# Fitting a small helical binder to an oxidoreductase

The target is an NAD(P)H-dependent oxidoreductase from Mycoplasmatota, or possibly one domain of it. The site consists mostly of loops, bordered by short stretches of strand and helix, and the binder is a 73-residue miniprotein.

Target sequence: MNELKIGIILSTIRKGRRSQEIGNWLLKESSKYSRSHYEIIDLRDYDLPLYGKEDKLGVSKKFIEKTAEFDGFIFVLAEYNHSIPGVLKNAFDYLGKTMHNKAAAIVSYGAIGGARAAEHLRGILGQMDVACISTQIALSIFYDYDDNQNFKPLDLHDDNLKIIFKRVAEWAEALKPLR

Starting binder: SRRERILAYVRNGSDDDLDENPDAFGPEERGRYVAHILAYEGRDLTDEERRELEAFLEELFEAFAERAAALAQ

Backbone model:
């Protein structure tokens, strides 16, 4: 099936974030290597209040309904203070089990590739009944950037990127009947 | 160079760059740094290149220790 929808989740909102350019790269590469529909889901666009506070603008409903359209996700993941960014954890607190039986993959980044955040994210996804594939990419803010600080991912990631696009679609398709 | 930028980041990183703060960590966390760097640099090295990489890694761990000592003050 080639009509699956996969969301590329940008998990940061700070000024100067790197997740936007990495997400744009994934979107561009998906058009080369996948028949699934890829779309950016940018947490900055939702301005979700901290879970438990009043949601006067109804943004959490819009966010939940948007994510419900998708069969799987690729998380563009920074590591803030040993773990996932707080904005992403807040988003998960609204979503809970509504993401159940969907596929996921992780594209992390950082000074050492965001490895600790990736480990934490796998535990969170497991609680949410989201099937995260084992292949991931750990981007370097040094080696995958040129001397002018432009994002220039090395081609050593290409094999894993192709695996991610293939397996996310396969797992999303396999899990779709359970929803 | 990229090595020089890595060392500068470890020595001078600030809270306004939250894409993975360099911290003093136990041996396992330092091992993650080494493994990550070796994934980019650790193939088909000459003996000289290996010595240069080992010197860089030694300087990197020294920078971590200095940063951790400064943060504990």
């Amino acid at each position: 099936m080639n009509e699956l929808k996969i969301g590329i989740i940008l998990s940061t909102i700070r000024k100067g974030r790197r997740s936007q350019e990495i997400g744009n790269w994934l979107l561009k590469e998906s058009s080369k290597y996948s028949r699934s529909h890829y779309e950016i889901i940018d947490l900055r666009d939702y301005d979700l209040p901290l879970y438990g506070k009043e949601d006067k603008l109804g943004v959490s409903k819009k966010f939940i309904e948007k994510t419900a359209e998708f069969d799987g996700f690729i998380f563009v993941l920074a590591e803030y203070n040993h773990s996932i960014p707080g904005v992403l954890k807040n988003a998960f607190d609204y979503l809970g089990k509504t993401m159940h039986n969907k596929a996921a993959a992780i594209v992390s980044y950082g000074a050492i590739g965001g490895a600790r955040a990736a480990e934490h994210l796998r535990g969170i996804l497991g609680q949410m009944d989201v099937a995260c594939i084992s292949t991931q990419i750990a981007l370097s803010i040094f080696y995958d950037y040129d001397d002018n600080q432009n994002f220039k991912p090395l081609d050593l990631h290409d094999d894993n990127l192709k695996i991610i696009f293939k397996r996310v679609a396969e797992w999303a398709e396999a899990l779709k009947p359970l929803r | 160079s990229r090595r020089e930028r890595i060392l500068a980041y470890v020595r001078n990183g600030s809270d306004d760059d939250l894409d993975e703060n360099p911290d003093a960590f136990g041996p396992e966390e330092r091992g993650r740094y080494v493994a990550h760097i070796l994934a980019y640099e650790g193939r088909d090295l000459t003996d000289e290149e290996r010595r240069e990489l080992e010197a860089f890694l030694e300087e990197l761990f020294e920078a971590f220790a200095e940063r951790a000592a400064a943060l504990a003050q």

Every structure here is computed, and every verdict on binding is a prediction drawn from a modeled interface, with nothing measured. Each candidate makes substitutions in the best binder so far, called the incumbent.

## 1. Asp16Lys + Leu18Trp + Ala39Val + Tyr40Asp

Binder Tyr40, on helix 2, nestles among target Tyr143, Leu154 and Leu156, hydrogen bonding to Asp144, His157 and the backbone of Ala138 and Ser140. Binder Leu18 rests on target Tyr80, while Asp16 and Ala39 only graze the target.

Introduced together, these substitutions severely compromise predicted affinity. No reliable binding arrangement emerges. Losing the well-connected tyrosine is a plausible cause, though any of the four changes could contribute.

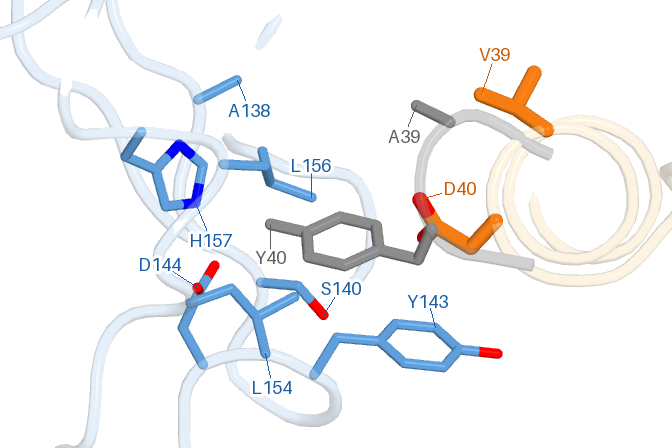
Tyr40Asp and Ala39Val near target Tyr143, Asp144, Leu156 and His157, with old side chains gray, new ones orange and target residues blue. In every panel, a dashed line is a polar contact in that particular model; the text counts only contacts that most of the models share.

## 2. Tyr33Phe

Binder Tyr33, also on helix 2, lies against target Ala111 and Ile112. Relative to the incumbent, Tyr33Phe is predicted to bind better, and it is carried forward.

The ring keeps those contacts and adds target Phe142. Elsewhere, binder Phe25 meets target Ile112, and binder His36 gains a hydrogen bond to the backbone of target Ala138. Removing the hydroxyl likely lets the ring settle more comfortably into this nonpolar patch.

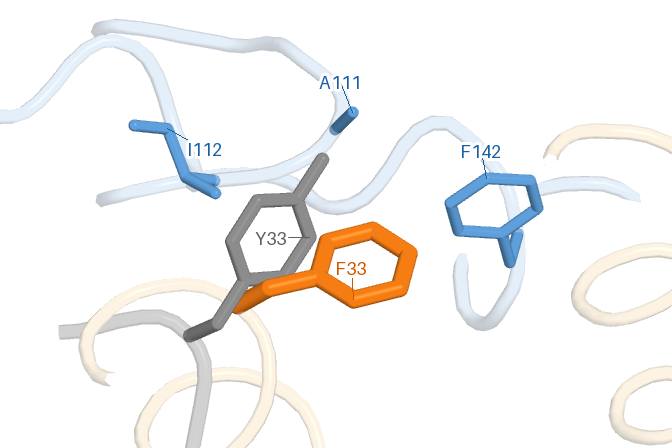
Tyr33Phe beside target Ala111, Ile112 and Phe142.

## 3. Asp19Gln + Ile37His + Tyr40Leu + Glu41Gly

Binder Asp19 forms salt bridges with target Arg14 and Arg18. The binder's Ile37, Tyr40 and Glu41 all press on target Tyr143, and Glu41 hydrogen bonds to it.

The predicted outcome is a large loss, leaving no convincing docked structure. Leucine cannot reproduce the hydrogen bonds of a tyrosine side chain, and both acidic groups are gone, so the damage may be shared.

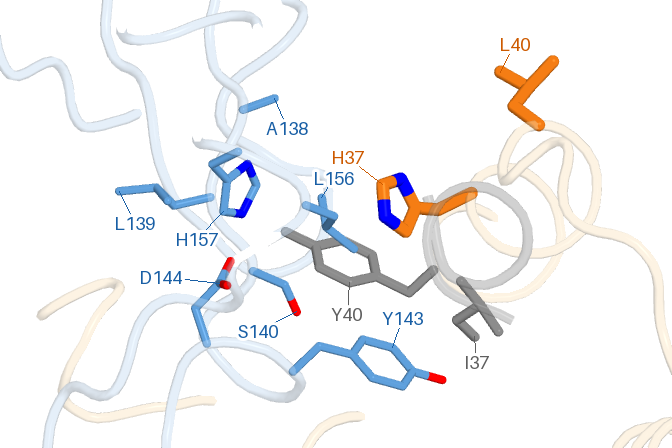
Tyr40Leu and Ile37His, laid onto the earlier design's pose, near target Ser140, Tyr143, Asp144 and His157.

## 4. Leu18Met

Leu18 sits in the binder loop between helices 1 and 2, touching target Tyr80. The computed effect of Leu18Met is roughly neutral, so the incumbent stays.

Methionine only brushes target Glu79, Tyr80 and Asn81. Snug leucine packing here appears to be dispensable.

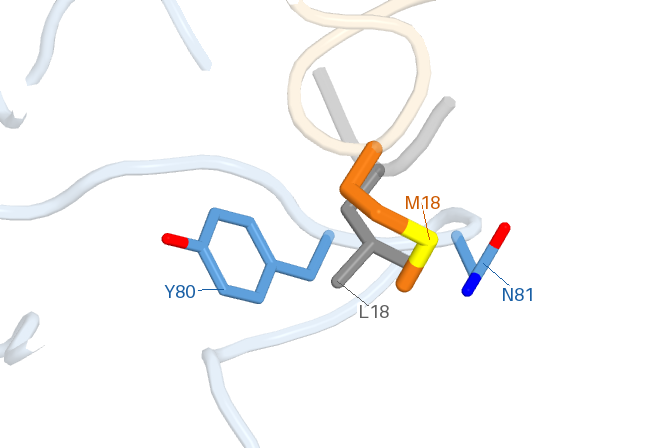
Leu18Met beside target Tyr80 and Asn81.

## 5. Arg32Phe

On helix 2, binder Arg32 lies along target Ile112 and Arg116 and pairs with Glu119. With Arg32Phe, predicted binding is neither stronger nor weaker, and arginine is retained.

Phenylalanine preserves the packing but gives up the salt bridge. Either that charge pair adds little, or the ring's nonpolar surface makes up for it.

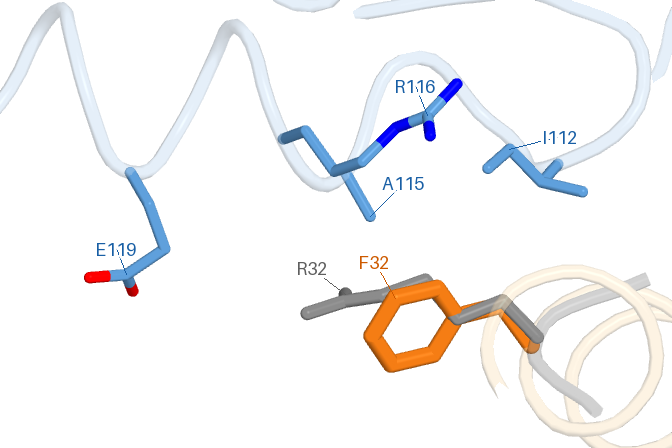
Arg32Phe among target Ile112, Ala115, Arg116 and Glu119.

## 6. His36Leu

Binder His36 reaches from helix 2 to target Ile112 and Ser140, and hydrogen bonds to the backbone of Gly113 and Ala138. His36Leu makes predicted binding much weaker.

Leucine makes only glancing contact with target Ala111 and Ser140, and binder Arg2, Glu20 and Phe25 lose interactions too. Histidine seems to tie two target segments together through polar bonds that a hydrocarbon side chain cannot supply.

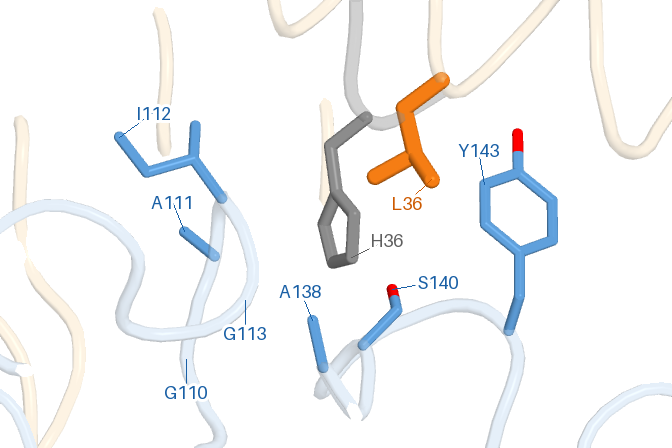
His36Leu near target Ile112, Gly113, Ala138 and Ser140.

## 7. Ile6Arg

Binder Ile6, on helix 1, rests against target Phe142 and Tyr143. Introducing Ile6Arg sharply reduces modeled affinity.

The binder no longer has a dependable placement. A long, charged side chain probably fits poorly where a compact hydrophobic one met the aromatic rings.

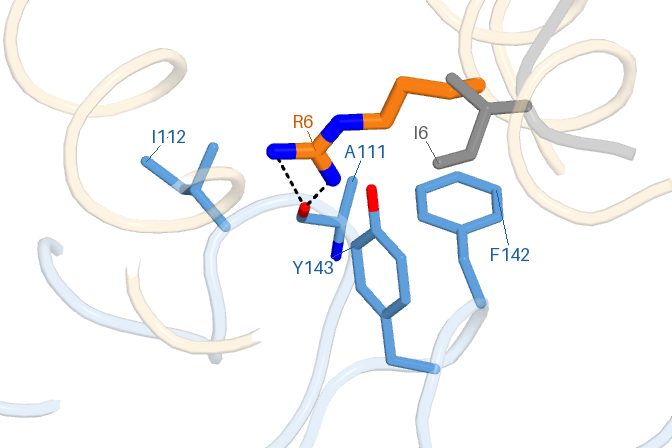
Ile6Arg near target Phe142 and Tyr143.

## 8. Glu20Ser + Phe25Met + Arg32Trp + Ile37Trp

Glu20, in the binder loop, hydrogen bonds to the backbone of target Ala111, Ile112 and Gly114. Binder Phe25 and Arg32 touch target Ile112, and binder Ile37 touches target Tyr143.

Compared with the incumbent, this candidate is expected to bind far worse. Met25 and Trp37 keep their predecessors' partners, but Ser20 loses the backbone bonds and Trp32 hardly reaches the target. Binder Asp19 also parts from target Arg14. Shortening Glu20 is a reasonable suspect, though it is not isolated.

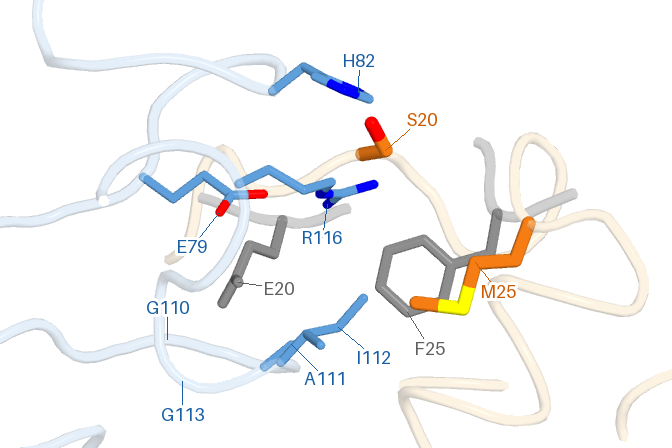
Glu20Ser and Phe25Met near target Glu79, Ala111, Ile112 and Arg116.

## 9. Asp16Glu + Leu18Met + Asp19Glu + Glu54Ala

In the binder loop, Asp16 pairs with target Arg14, Asp19 with target Arg14 and Arg18, and Leu18 leans on target Tyr80. Binder Glu54, on helix 3, has no lasting target contact.

The predicted outcome is a gain, and all four substitutions join Tyr33Phe in the incumbent. Glu19 keeps the bridge to target Arg14 and adds packing against Tyr80. Met18 also touches that ring, and its backbone hydrogen bonds to that of target Asn81. Glu16 and Ala54 make no steady contact.

The longer acid at position 19 may help reseat the loop. Leu18Met alone looks neutral, however, and no single substitution can take the credit.

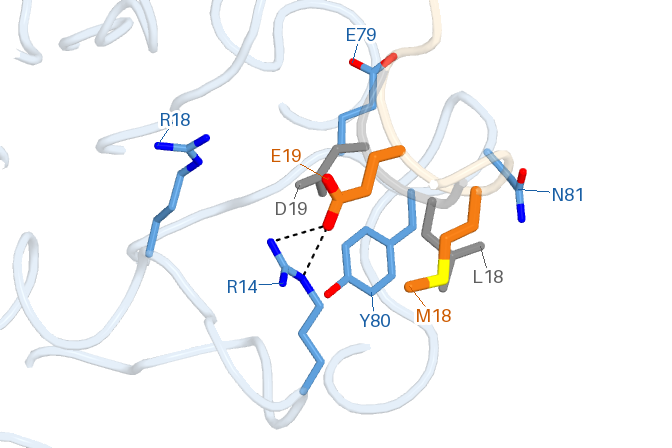
Asp19Glu and Leu18Met near target Arg14, Arg18, Tyr80 and Asn81.

## 10. Asp17Gln

Binder Asp17, in the same loop, skims target Asn81. Judged against the new incumbent, the expected effect of Asp17Gln is about neutral, and it is not adopted.

Glutamine touches just as lightly, which suggests a peripheral position. Binder Glu29 loses its packing against target Arg116 at no evident cost.

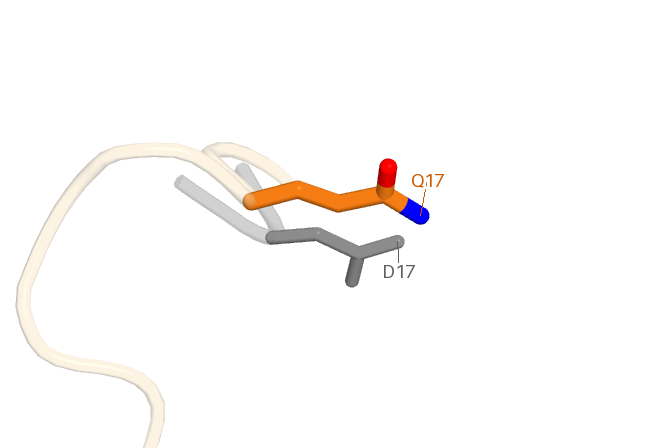
Asp17Gln, with no target residue close enough to draw.

## 11. Arg2Glu + Ile6Leu + Met18Phe + Glu20Arg

Binder Arg2 and Ile6 cover target Phe142 and Tyr143, with Arg2 also bonding to their backbone. Binder Met18 meets target Tyr80, while Glu20 grips the target loop around Ile112.

The predicted effect is much weaker binding, and no trustworthy complex is found. The two charge reversals offer an explanation, since each replaces a backbone-binding side chain with one of opposite hydrogen bonding character. The other substitutions may also matter.

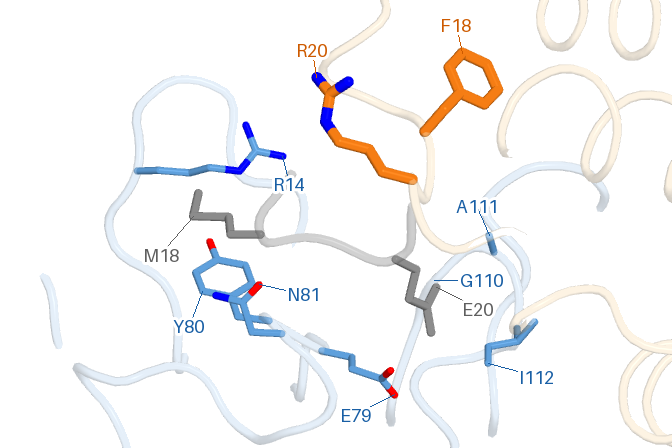
Glu20Arg and Met18Phe, laid onto the earlier design's pose, near target Glu79, Tyr80, Asn81 and Ile112.

## 12. Glu19Gln

Binder Glu19 pairs with target Arg14 and lies against Tyr80. Glu19Gln makes computed binding weaker.

Glutamine keeps the ring contact but loses the salt bridge, and neighboring Glu20 loses part of its hold on target Ile112 and Gly114. Because the side chain's size hardly changes, the negative charge is probably what counts.

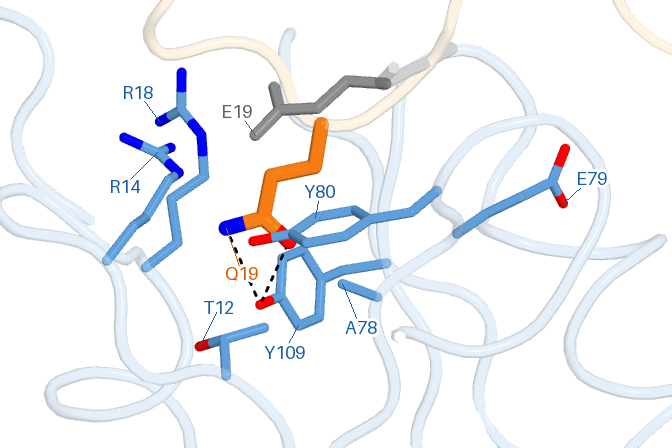
Glu19Gln near target Arg14, Arg18 and Tyr80.

## 13. Asp17Asn + Glu19Arg + Glu29Tyr + Phe33Gly

Binder Glu19 and Glu29 pair with target Arg14 and Arg116, respectively. Binder Phe33 covers target Ala111, Ile112 and Phe142, while binder Asp17 sits at the edge of the interface.

Together, these substitutions give a greatly diminished predicted affinity, with no well-defined docking. Plausibly, glycine leaves a gap in the hydrophobic contact while Arg19 repels target Arg14, but the effects cannot be separated.

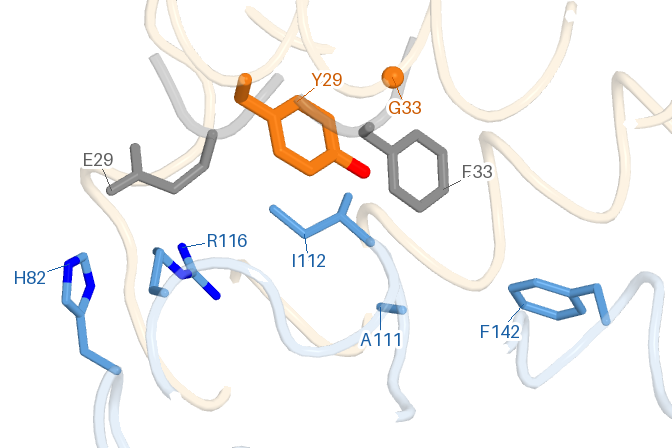
Glu29Tyr and Phe33Gly near target Ala111, Ile112, Arg116 and Phe142.

## 14. Arg2Met + Ile6Leu + Glu20Arg + Phe33Leu

Binder Arg2 and Ile6 engage target Phe142 and Tyr143, while binder Glu20 and Phe33 converge on target Ala111 and Ile112. Relative to the incumbent, this candidate is predicted to bind much worse.

Met2 keeps the packing without the hydrogen bonds, Leu6 loses target Tyr143, and Leu33 retains only target Ile112. Arg20 merely grazes target Asn81, and binder Glu19 loses its partners. The interface appears to loosen in several places at once.

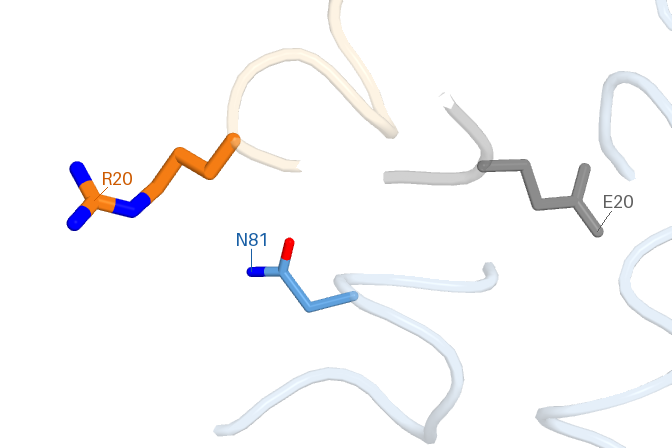
Glu20Arg near target Asn81, with the old binder laid onto the new pose.

## 15. Arg2His + Arg5Lys + Glu20Ala + Glu29Ala

On helix 1, binder Arg2 and Arg5 bond to the target backbone around Phe142, and Arg5 pairs with target Asp147. Binder Glu20 holds the target's Ile112 loop, and Glu29 pairs with target Arg116.

The modeled outcome is a loss. His2 and Lys5 preserve some backbone bonding, and the bridge to target Asp147 survives, but both alanines largely disengage. That points tentatively to the missing glutamates.

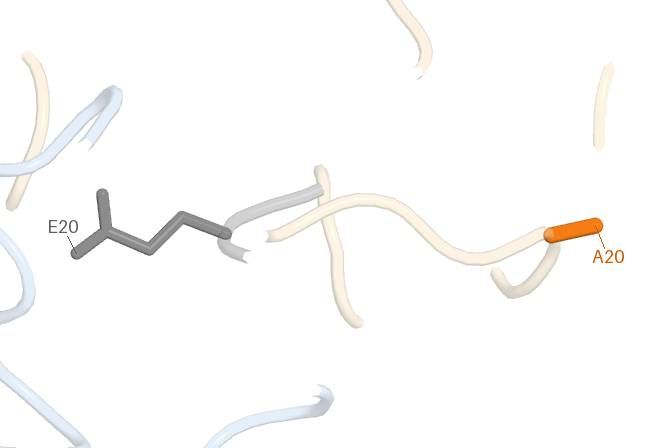
Glu20Ala, with the old binder laid onto the new pose and no target residue close enough to draw.

## 16. Tyr9Leu + Glu19Tyr + Arg32Gln + Tyr40His

Binder Tyr9, on helix 1, touches target Ala111 and Phe142. Binder Glu19 and Arg32 pair with target Arg14 and Glu119, and Tyr40 reaches target Asp144 and His157.

The predicted effect is a large reduction in binding. Both salt bridges vanish, Leu9 keeps only target Phe142, and His40 touches target Ser140 and Tyr143 without hydrogen bonding. Histidine may be too short to stand in for tyrosine, and losing the charge at position 19 probably adds to the cost.

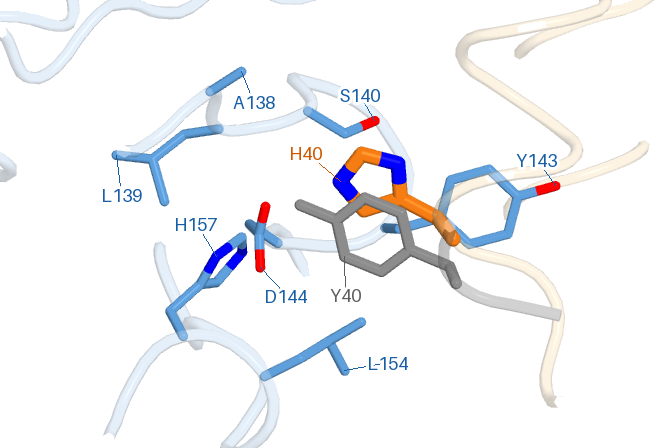
Tyr40His near target Ser140, Tyr143, Asp144 and His157.

## What this target wants

The best design is candidate 9, carrying Asp16Glu + Leu18Met + Asp19Glu + Tyr33Phe + Glu54Ala. It is predicted to bind far better than the starting binder.

Final binder: SRRERILAYVRNGSDEDMEENPDAFGPEERGRFVAHILAYEGRDLTDEERRELAAFLEELFEAFAERAAALAQ

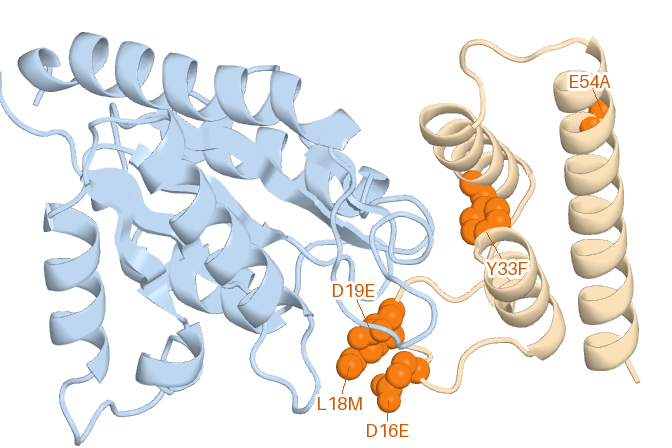
The whole final complex, with the target pale blue, the binder pale orange and side chains that differ from the start as orange spheres.

The predictions favor hydrophobic cover for target Ala111, Ile112, Phe142 and Tyr143, supplied by isoleucine at binder position 6 and phenylalanine at 33. They also favor well-placed polar groups: binder His36 bonding to the target backbone, and an acid at 19 facing target Arg14. Single substitutions support each of these choices.

Binder Glu20 and Tyr40 look like anchors too, with Arg2 and Arg5 adding backbone hydrogen bonds, although these residues change only in combinations. Binder positions 17, 18 and 32 each tolerate the one substitution tried alone.

The changes to avoid, by these predictions, are arginine at 6, a nonpolar replacement for His36 and loss of the negative charge at 19. On less direct evidence, they also argue against shortening Glu20 or reversing its charge, and against smaller side chains at 33 and 40.